Mutating a nanobody against a fungal tautomerase-like protein

Our target is a tautomerase cis-CaaD-like domain-containing protein from Sordariomycetes.

Here is the target sequence: MPLWTFGHSAGAFTAEEKKDLAQAITKLYADSGLPAFYVNVQFVPLAEDDLWYGGHPHPKFTMINIYHVARNVGTFPEEQQQAFLEKVDNVLTPRMTKKGMGWEYFIIEGPRQLWKIDGLVPPPTGSEMEKLWFKHNKPVISPESKL

And here is the starting nanobody, numbered sequentially along its chain: QVQLVESGGGPVEAGGSLRLSCAASGRTFSILLMAWFRQAPGKEREFLSVLRWSTGYASIADSVKGRFTMSRDPAKITVYLQMNGLKPEDTAVYYCAAQTEYSSYDVDDPKAWGDWGQGTQVTVSS

Co-folded model of the target and the binder:
Amino acid sequence: MPLWTFGHSAGAFTAEEKKDLAQAITKLYADSGLPAFYVNVQFVPLAEDDLWYGGHPHPKFTMINIYHVARNVGTFPEEQQQAFLEKVDNVLTPRMTKKGMGWEYFIIEGPRQLWKIDGLVPPPTGSEMEKLWFKHNKPVISPESKL
Amino acid sequence: QVQLVESGGGPVEAGGSLRLSCAASGRTFSILLMAWFRQAPGKEREFLSVLRWSTGYASIADSVKGRFTMSRDPAKITVYLQMNGLKPEDTAVYYCAAQTEYSSYDVDDPKAWGDWGQGTQVTVSS
Repeated sequence: MPLWTFGHSAGAFTAEEKKDLAQAITKLYADSGLPAFYVNVQFVPLAEDDLWYGGHPHPKFTMINIYHVARNVGTFPEEQQQAFLEKVDNVLTPRMTKKGMGWEYFIIEGPRQLWKIDGLVPPPTGSEMEKLWFKHNKPVISPESKL
Repeated sequence: QVQLVESGGGPVEAGGSLRLSCAASGRTFSILLMAWFRQAPGKEREFLSVLRWSTGYASIADSVKGRFTMSRDPAKITVYLQMNGLKPEDTAVYYCAAQTEYSSYDVDDPKAWGDWGQGTQVTVSS
């Protein structure tokens, strides 16, 4: 987990644009050492009367909810928080500008201890087990940790 | 309302370069996007580029990517189209457009744009 949910006007993104966004978002986190499979991206199309902005239907807008559990940026020094927002902006601005899309995002961060994948508690940040999950891009159970 | 005035057009030899300017005035605080289009004789307006005013980021149409770039000067409230490697096929009237409200039309559709300049002629000789 990170999870990015795009609530967008119906037909706003082609299949190829969704793939490009999902891959760019995954790379954003993987480049900092997060296992790629932690990253989830969802596209949620909204009908004409399901997307409202300022009390009016919005013709071309996407609301982006970003959820963090694995790494909480909000606990970092302000400079590192801003550097992370710049990485987010580098993914979104080119793609939204090309489409003439309006967009808004915010980041919600939760307690890491309230997180499981396939019934497993994910390894601590920076641990050797996290590096194994990164390398294999899936949950890994050491069948014989001392062996 | 936003008023747009293009400048910098004129004759240029094939292979040459030209920089167009579009100065905005009026309610410029409302600008969301700026664009360049062109219209060759007997053809419809062709989308060239779009710039997000808040960031200065520009996206260039594939047909001119690598030859044309778009930029802004926020102090002058002006956008530029830098055109390199010009060809006789680039001969057209070049238009600046502004969007002050989001549109359901795609950026490459002239209907997406509410404010237009008068155009500036670019003529590329062989």

Every structure and binding outcome here is a computed prediction, with no experiment behind it.

We begin with Tyr57Arg, in the binder's CDR2 loop, and this variant shows far poorer predicted binding. The tyrosine lies against Thr93, Pro94 and Thr97 on a target helix. With arginine, the nanobody cannot be placed on the target with any confidence, so there are no new contacts to inspect. A flexible, charged chain is probably a poor substitute for a flat ring here. The starting sequence remains our template, the best design so far and the one we mutate next.

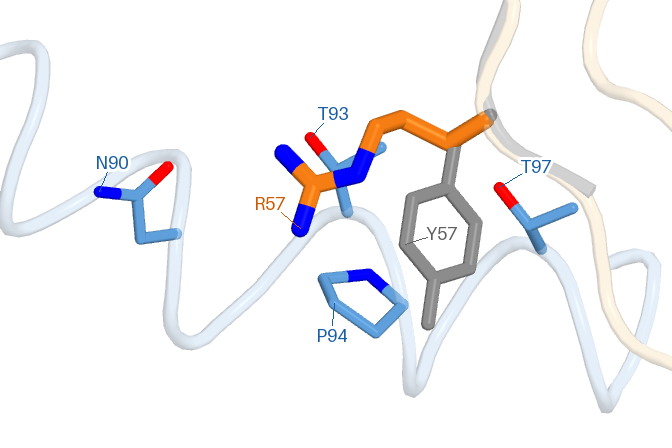
Tyr57Arg, laid onto the starting pose near target Thr93, Pro94 and Thr97, with the old side chain gray, the new one orange and target residues blue. Here and below, any dashes link polar atoms that lie close in one sampled model; only those that persist from model to model count as bonds in the text.

The next design combines Thr55Met in CDR2 with Tyr102His and Ser103Asp in CDR3, and predicted binding goes down. In the template, Thr55 rests on target Thr93, Tyr102 meets target His58 and Gly102, and Ser103 just grazes target Pro59 and Lys60. Again we get no reliable pose. We cannot say which mutation is responsible, and we keep none.

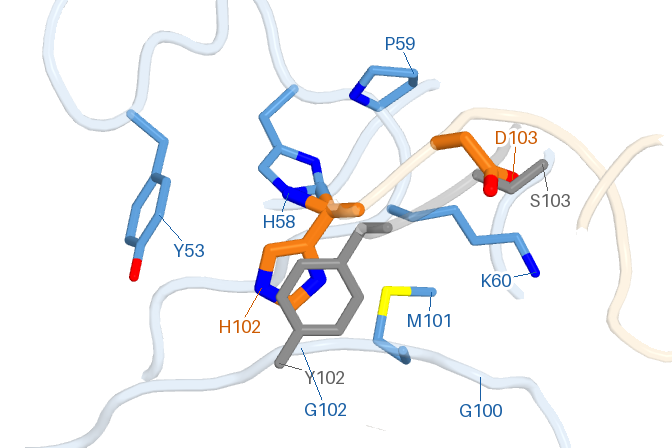
Tyr102His and Ser103Asp, with target His58, Pro59, Lys60 and Gly102.

Putting Arg52Phe, Thr55Val and Thr100Gly into the binder is expected to lower affinity sharply. Arg52, in CDR2, normally lies against target Thr97 and Trp103 and hydrogen-bonds to the backbone of target Met101. Phenylalanine cannot make that bond. Thr100, in CDR3, has no steady target contact, though a glycine could loosen the loop. These are only possibilities, because the pose is uncertain and three things changed at once. The template stays.

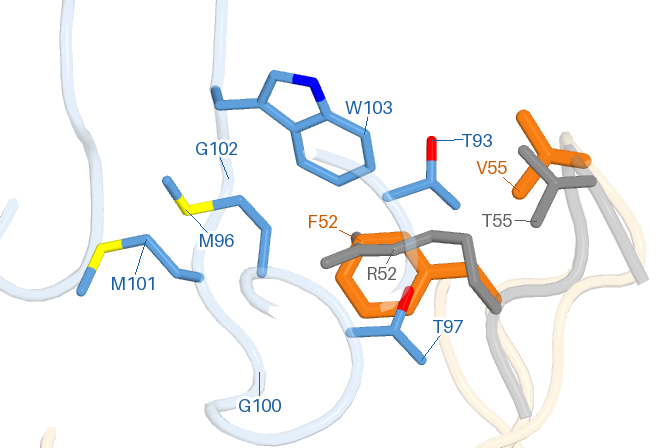
Arg52Phe and Thr55Val, with target Thr93, Thr97, Met101 and Trp103.

Now take Thr55Val alone. This variant's predicted engagement with the target intensifies. Valine has much the shape of threonine, with a methyl in place of the hydroxyl. It touches target Thr93 more lightly than threonine did, while the binder's Arg52 gains a hydrogen bond to the backbone of target Met96. The benefit may therefore come from how the loop settles. It also suggests that valine was not the trouble in the previous design. Val55 joins the template.

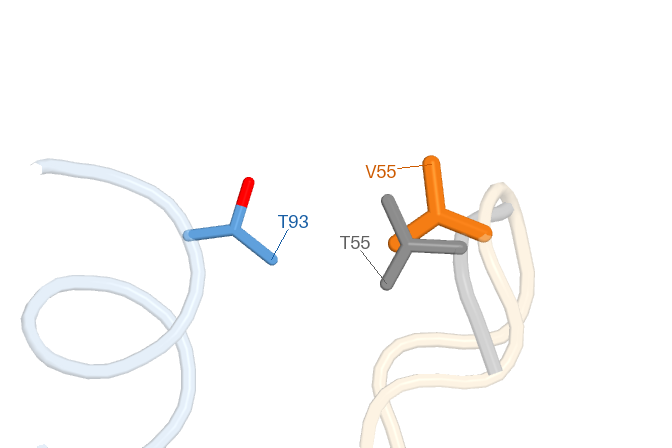
Thr55Val beside target Thr93.

Moving to CDR3, the Asp106Gly variant shows poorer predicted binding. The aspartate forms a salt bridge with target Lys60, and glycine, with no side chain, leaves only a faint contact there. The binder's Ser104 does settle against target Pro59, but that apparently cannot make up for the lost charge pair. We keep Asp106.

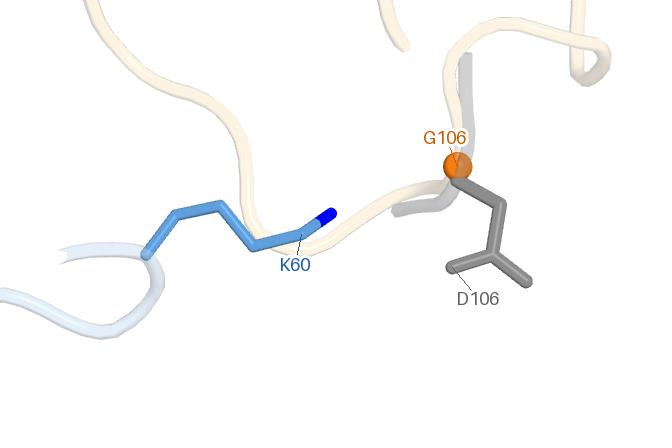
Asp106Gly beside target Lys60.

With Leu51Ile, Tyr102Phe and Ser104Asp together, predicted binding goes down. Position 51, in CDR2, only brushes target Thr97 with either side chain. Phe102 keeps target His58 but trades target Gly102 for Tyr53, and Asp104 presses on target Pro59, which the serine hardly reached. Two hydrogen bonds disappear: one from the binder's Arg52 to target Met96, and one from the backbone of its Tyr105 to target Lys60. Those losses may explain the decline, but we cannot pin them on one mutation. All three are dropped.

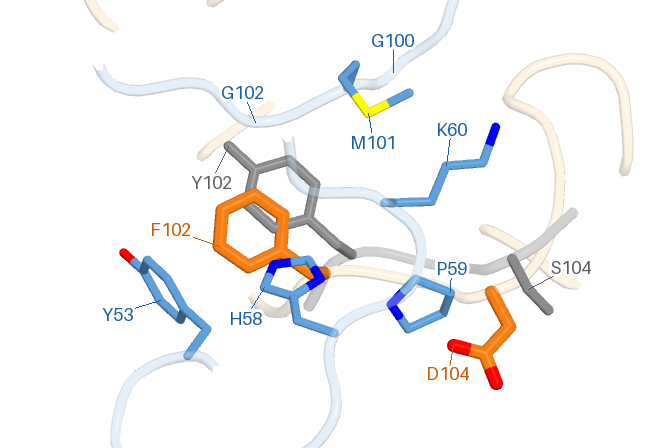
Tyr102Phe and Ser104Asp, with target Tyr53, His58, Pro59, Lys60 and Gly102.

Back in CDR2, Ser59Tyr in the binder is expected to raise affinity for the target. Both the old and new residues contact target Lys98, so the partner is the same. But a lysine has a long hydrocarbon stem beneath its charge, and an aromatic ring can cover much more of it than a serine can. That is a plausible source of the gain, and we carry Tyr59 forward.

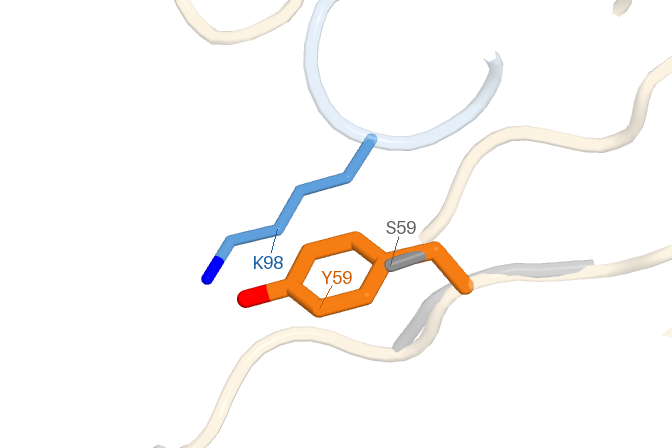
Ser59Tyr beside target Lys98.

We return to Tyr57Arg, now on the template carrying Val55 and Tyr59. The variant's engagement with the target likely fades, and by a large margin. This time we have a pose to read. Arginine keeps the contact with target Thr93 but loses Pro94 and Thr97, which supports the idea that the tyrosine ring suits this stretch of helix. Tyr57 stays.

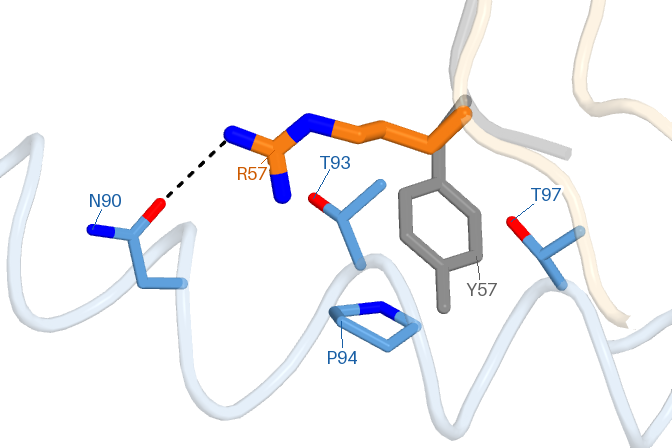
Tyr57Arg, with target Thr93, Pro94 and Thr97.

The Tyr102Asp variant shows far poorer predicted binding. In the current template, this CDR3 tyrosine spans target His58, Met101 and Gly102. Aspartate stays against His58 and even hydrogen-bonds to it, but it no longer reaches the other two. The bonds from binder Arg52 to target Met96 and from binder Tyr105 to target Lys60 also go. One new hydrogen bond seems a poor exchange for a broad ring that may also steady its neighbors, and we keep the tyrosine.

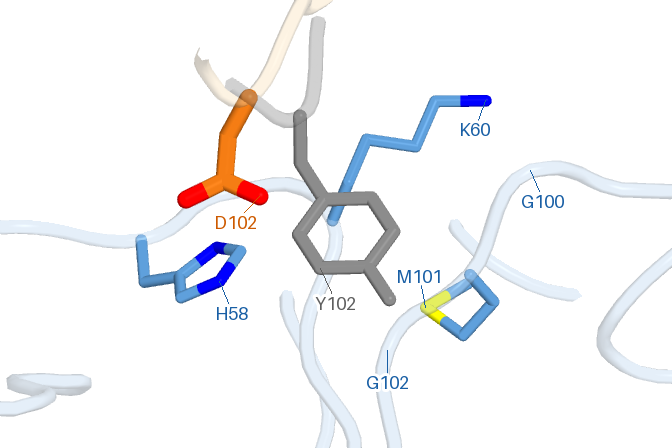
Tyr102Asp, with target His58, Lys60, Met101 and Gly102.

Next come Val50Pro and Tyr59Pro in CDR2, with Ser104Arg in CDR3, and predicted binding goes down steeply. Pro50 still meets target Thr97, as valine did. Pro59 gives up target Lys98 and only skims Thr97. Arg104 reaches out to form a salt bridge with target Glu48, where serine merely grazed Pro59 and Lys60 of the target. Prolines restrict the backbone and cannot donate its usual hydrogen bond, so I suspect them, although this design cannot separate the three effects. The template is unchanged.

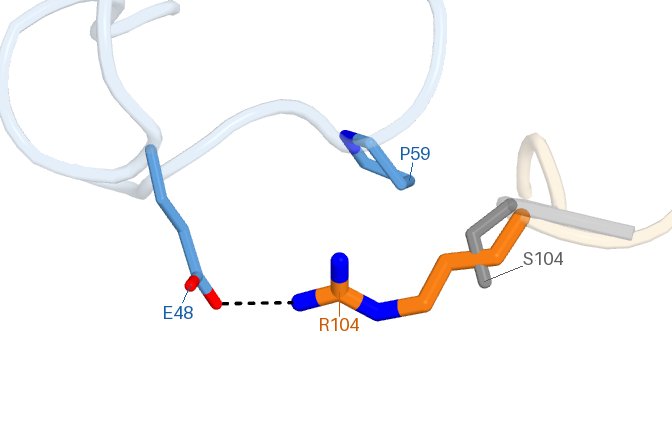
Ser104Arg, with target Glu48 and Pro59.

On its own, Ser104Lys in the binder is expected to raise affinity for the target. The contacts do not tell us why: lysine, like serine, makes only glancing contact with target Pro59 and Lys60. A longer-range attraction to an acidic residue such as target Glu48 is conceivable, but no salt bridge appears. Lys104 enters the template.

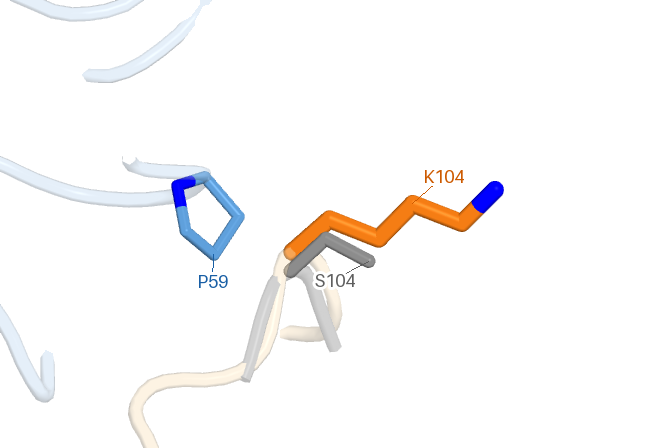
Ser104Lys near target Pro59.

With Arg52Ser, engagement with the target likely fades. The arginine here lies against target Thr97 and Trp103 and hydrogen-bonds to the backbones of target Met96 and Met101. Serine retains only Thr97. Elsewhere, the binder's Val55 moves onto target Thr93, while its Tyr102 loses a contact with target Gly100. Serine is probably too short to fill this site or offer a useful hydrogen bond, so Arg52 remains.

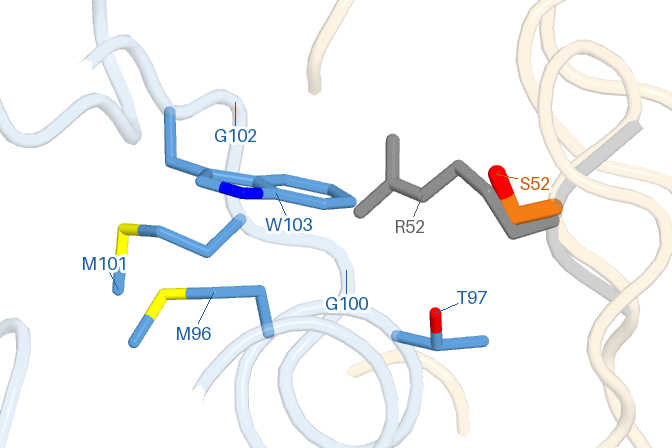
Arg52Ser, with target Met96, Thr97, Met101 and Trp103.

Now we combine Leu33Phe in CDR1 with Gln99Met and Asp108Glu in CDR3. This variant shows better predicted binding. Leucine touched target Gly100, and the larger phenylalanine covers both Gly100 and Thr97. Positions 99 and 108 have no steady target contact before or after. The ring is the tempting explanation, but it is not tested alone. Notice that the gain comes even though binder Arg52 loses both its hydrogen bonds to the target backbone and binder Tyr102 lets go of target Gly100. All three mutations go into the template.

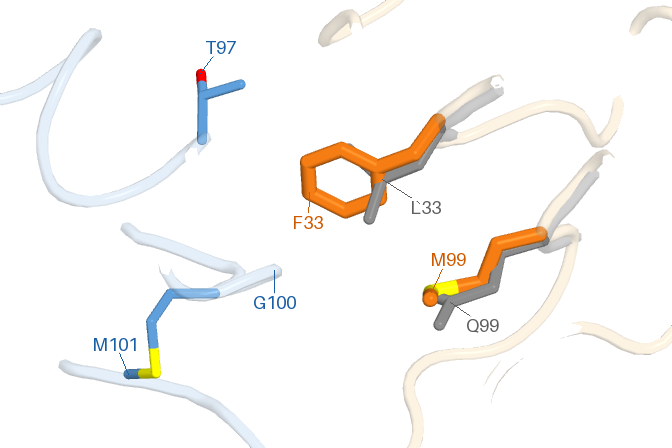
Leu33Phe and Gln99Met, with target Thr97, Gly100 and Met101.

For Arg52Asn, predicted binding stays about where it was. In this template, the arginine simply rests against target Thr97 and Trp103. Asparagine gives up Trp103 but stays on Thr97 and adds a hydrogen bond to it, which may balance the loss. Serine made no such bond, though it was tried on an earlier template where arginine had more to lose. With no clear gain, we keep Arg52.

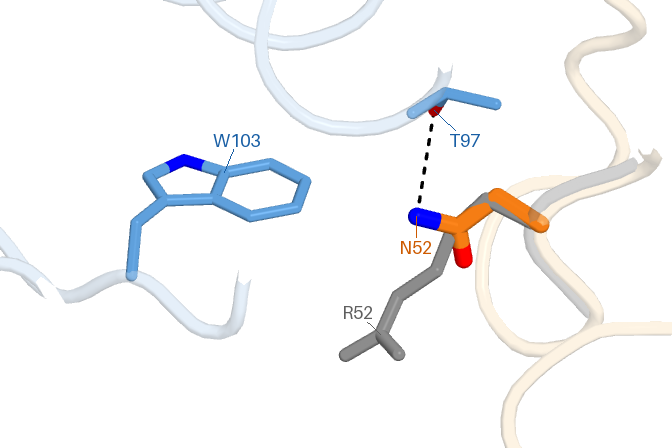
Arg52Asn, with target Thr97 and Trp103.

Lys104Leu in the binder is expected to lower affinity for the target. Leucine sits more firmly on target Pro59 than lysine does. The binder's Arg52 also regains its bond to target Met101, and its Tyr102 regains target Gly100. So the contacts look richer and do not explain the decline. Perhaps this position at the edge of the interface benefits from the positive charge. Lys104 stays.

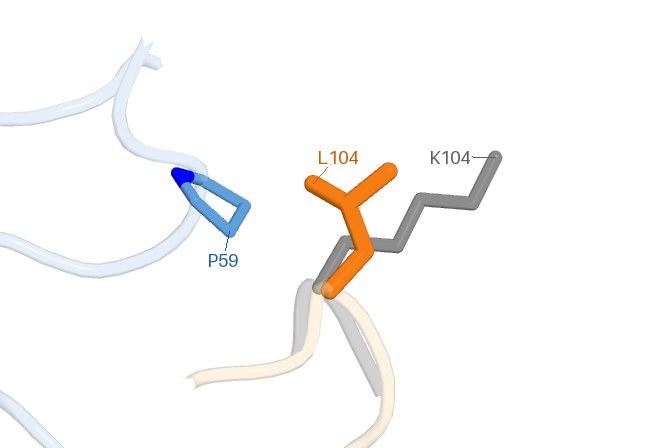
Lys104Leu beside target Pro59.

The Tyr57Leu variant's engagement with the target likely fades a great deal. Leucine reaches the same three target residues as tyrosine: Thr93, Pro94 and Thr97. The binder's Val50 loses target Thr97, while its Arg52 bonds to target Met101 and its Tyr102 touches target Gly100. Those shifts hardly account for so large a drop. Taken with the arginine results, this suggests that the shape of the tyrosine matters, and that an aliphatic side chain touching the same residues is not enough. We keep Tyr57.

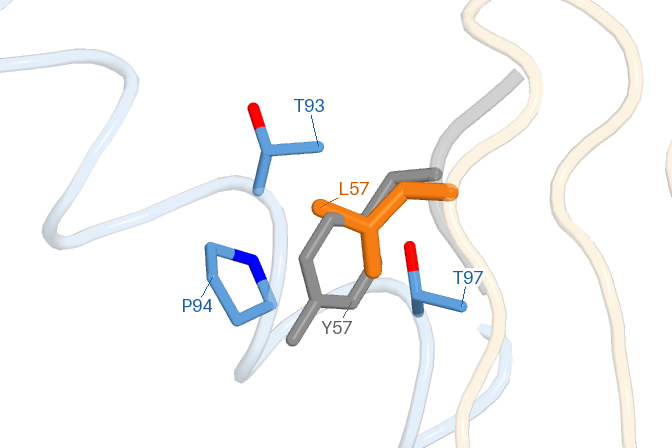
Tyr57Leu, with target Thr93, Pro94 and Thr97.

The Arg52Lys variant shows essentially unchanged predicted binding. Lysine lies against target Thr97 and Trp103 just as arginine does. Both offer a long stem with a positive tip, so this template seems to have no special need for arginine's guanidinium group. The template stays as it is.

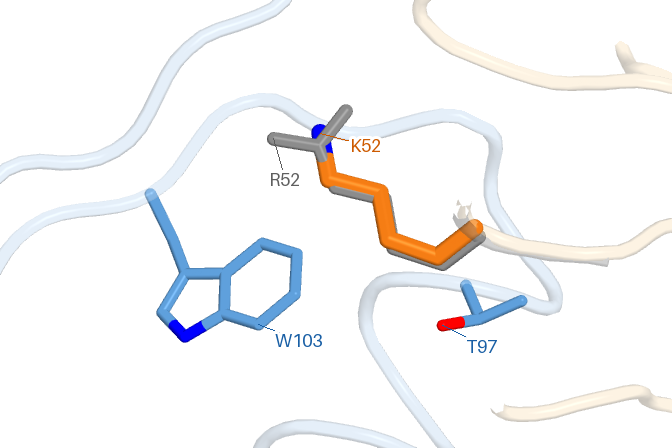
Arg52Lys, with target Thr97 and Trp103.

The best design overall is therefore the template carrying Leu33Phe, Thr55Val, Ser59Tyr, Gln99Met, Ser104Lys and Asp108Glu. Its interface is modelled with confidence, and it is predicted to bind far better than the starting nanobody.

Here is its sequence: QVQLVESGGGPVEAGGSLRLSCAASGRTFSILFMAWFRQAPGKEREFLSVLRWSVGYAYIADSVKGRFTMSRDPAKITVYLQMNGLKPEDTAVYYCAAMTEYSKYDVEDPKAWGDWGQGTQVTVSS

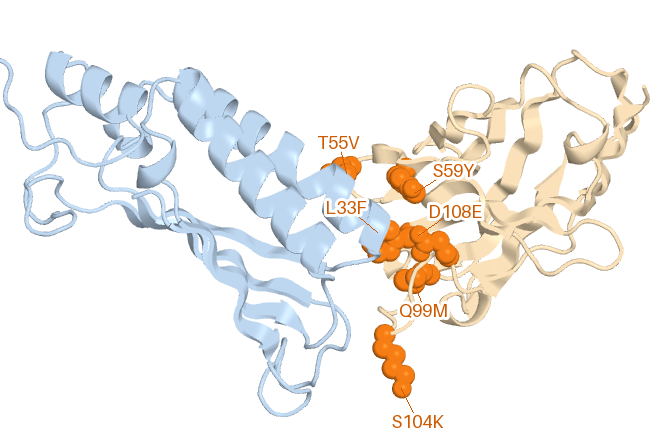
The whole final complex, with the target pale blue, the binder pale orange and the side chains that differ from the start as orange spheres.

So what does this target want from a binder? On its helix, from Thr93 to Lys98, the predictions favor aromatic cover. That means binder Tyr57 across Thr93, Pro94 and Thr97, and binder Tyr59 against Lys98. The binder's Val50 and Phe33 also meet target Thr97, although the support for Phe33 comes only from a combined change. Binder position 52 accepts arginine, lysine or asparagine, which either reach target Trp103 or hydrogen-bond to target Thr97.

On the neighboring target loops, the predictions favor binder Tyr102 spread over His58, Pro59, Met101 and Gly102. Target Lys60 is held by an acidic side chain at binder position 106 and by the backbone of binder Tyr105. At the margins of the binder's interface, valine is preferred at 55 and lysine at 104, though neither makes much direct contact.

The predictions argue against arginine or leucine at binder position 57, aspartate at 102, serine at 52, glycine at 106 and leucine at 104, and, less certainly, against prolines at 50 and 59. They also warn us against judging a design by one added contact, since a new hydrogen bond or salt bridge can appear while predicted binding falls.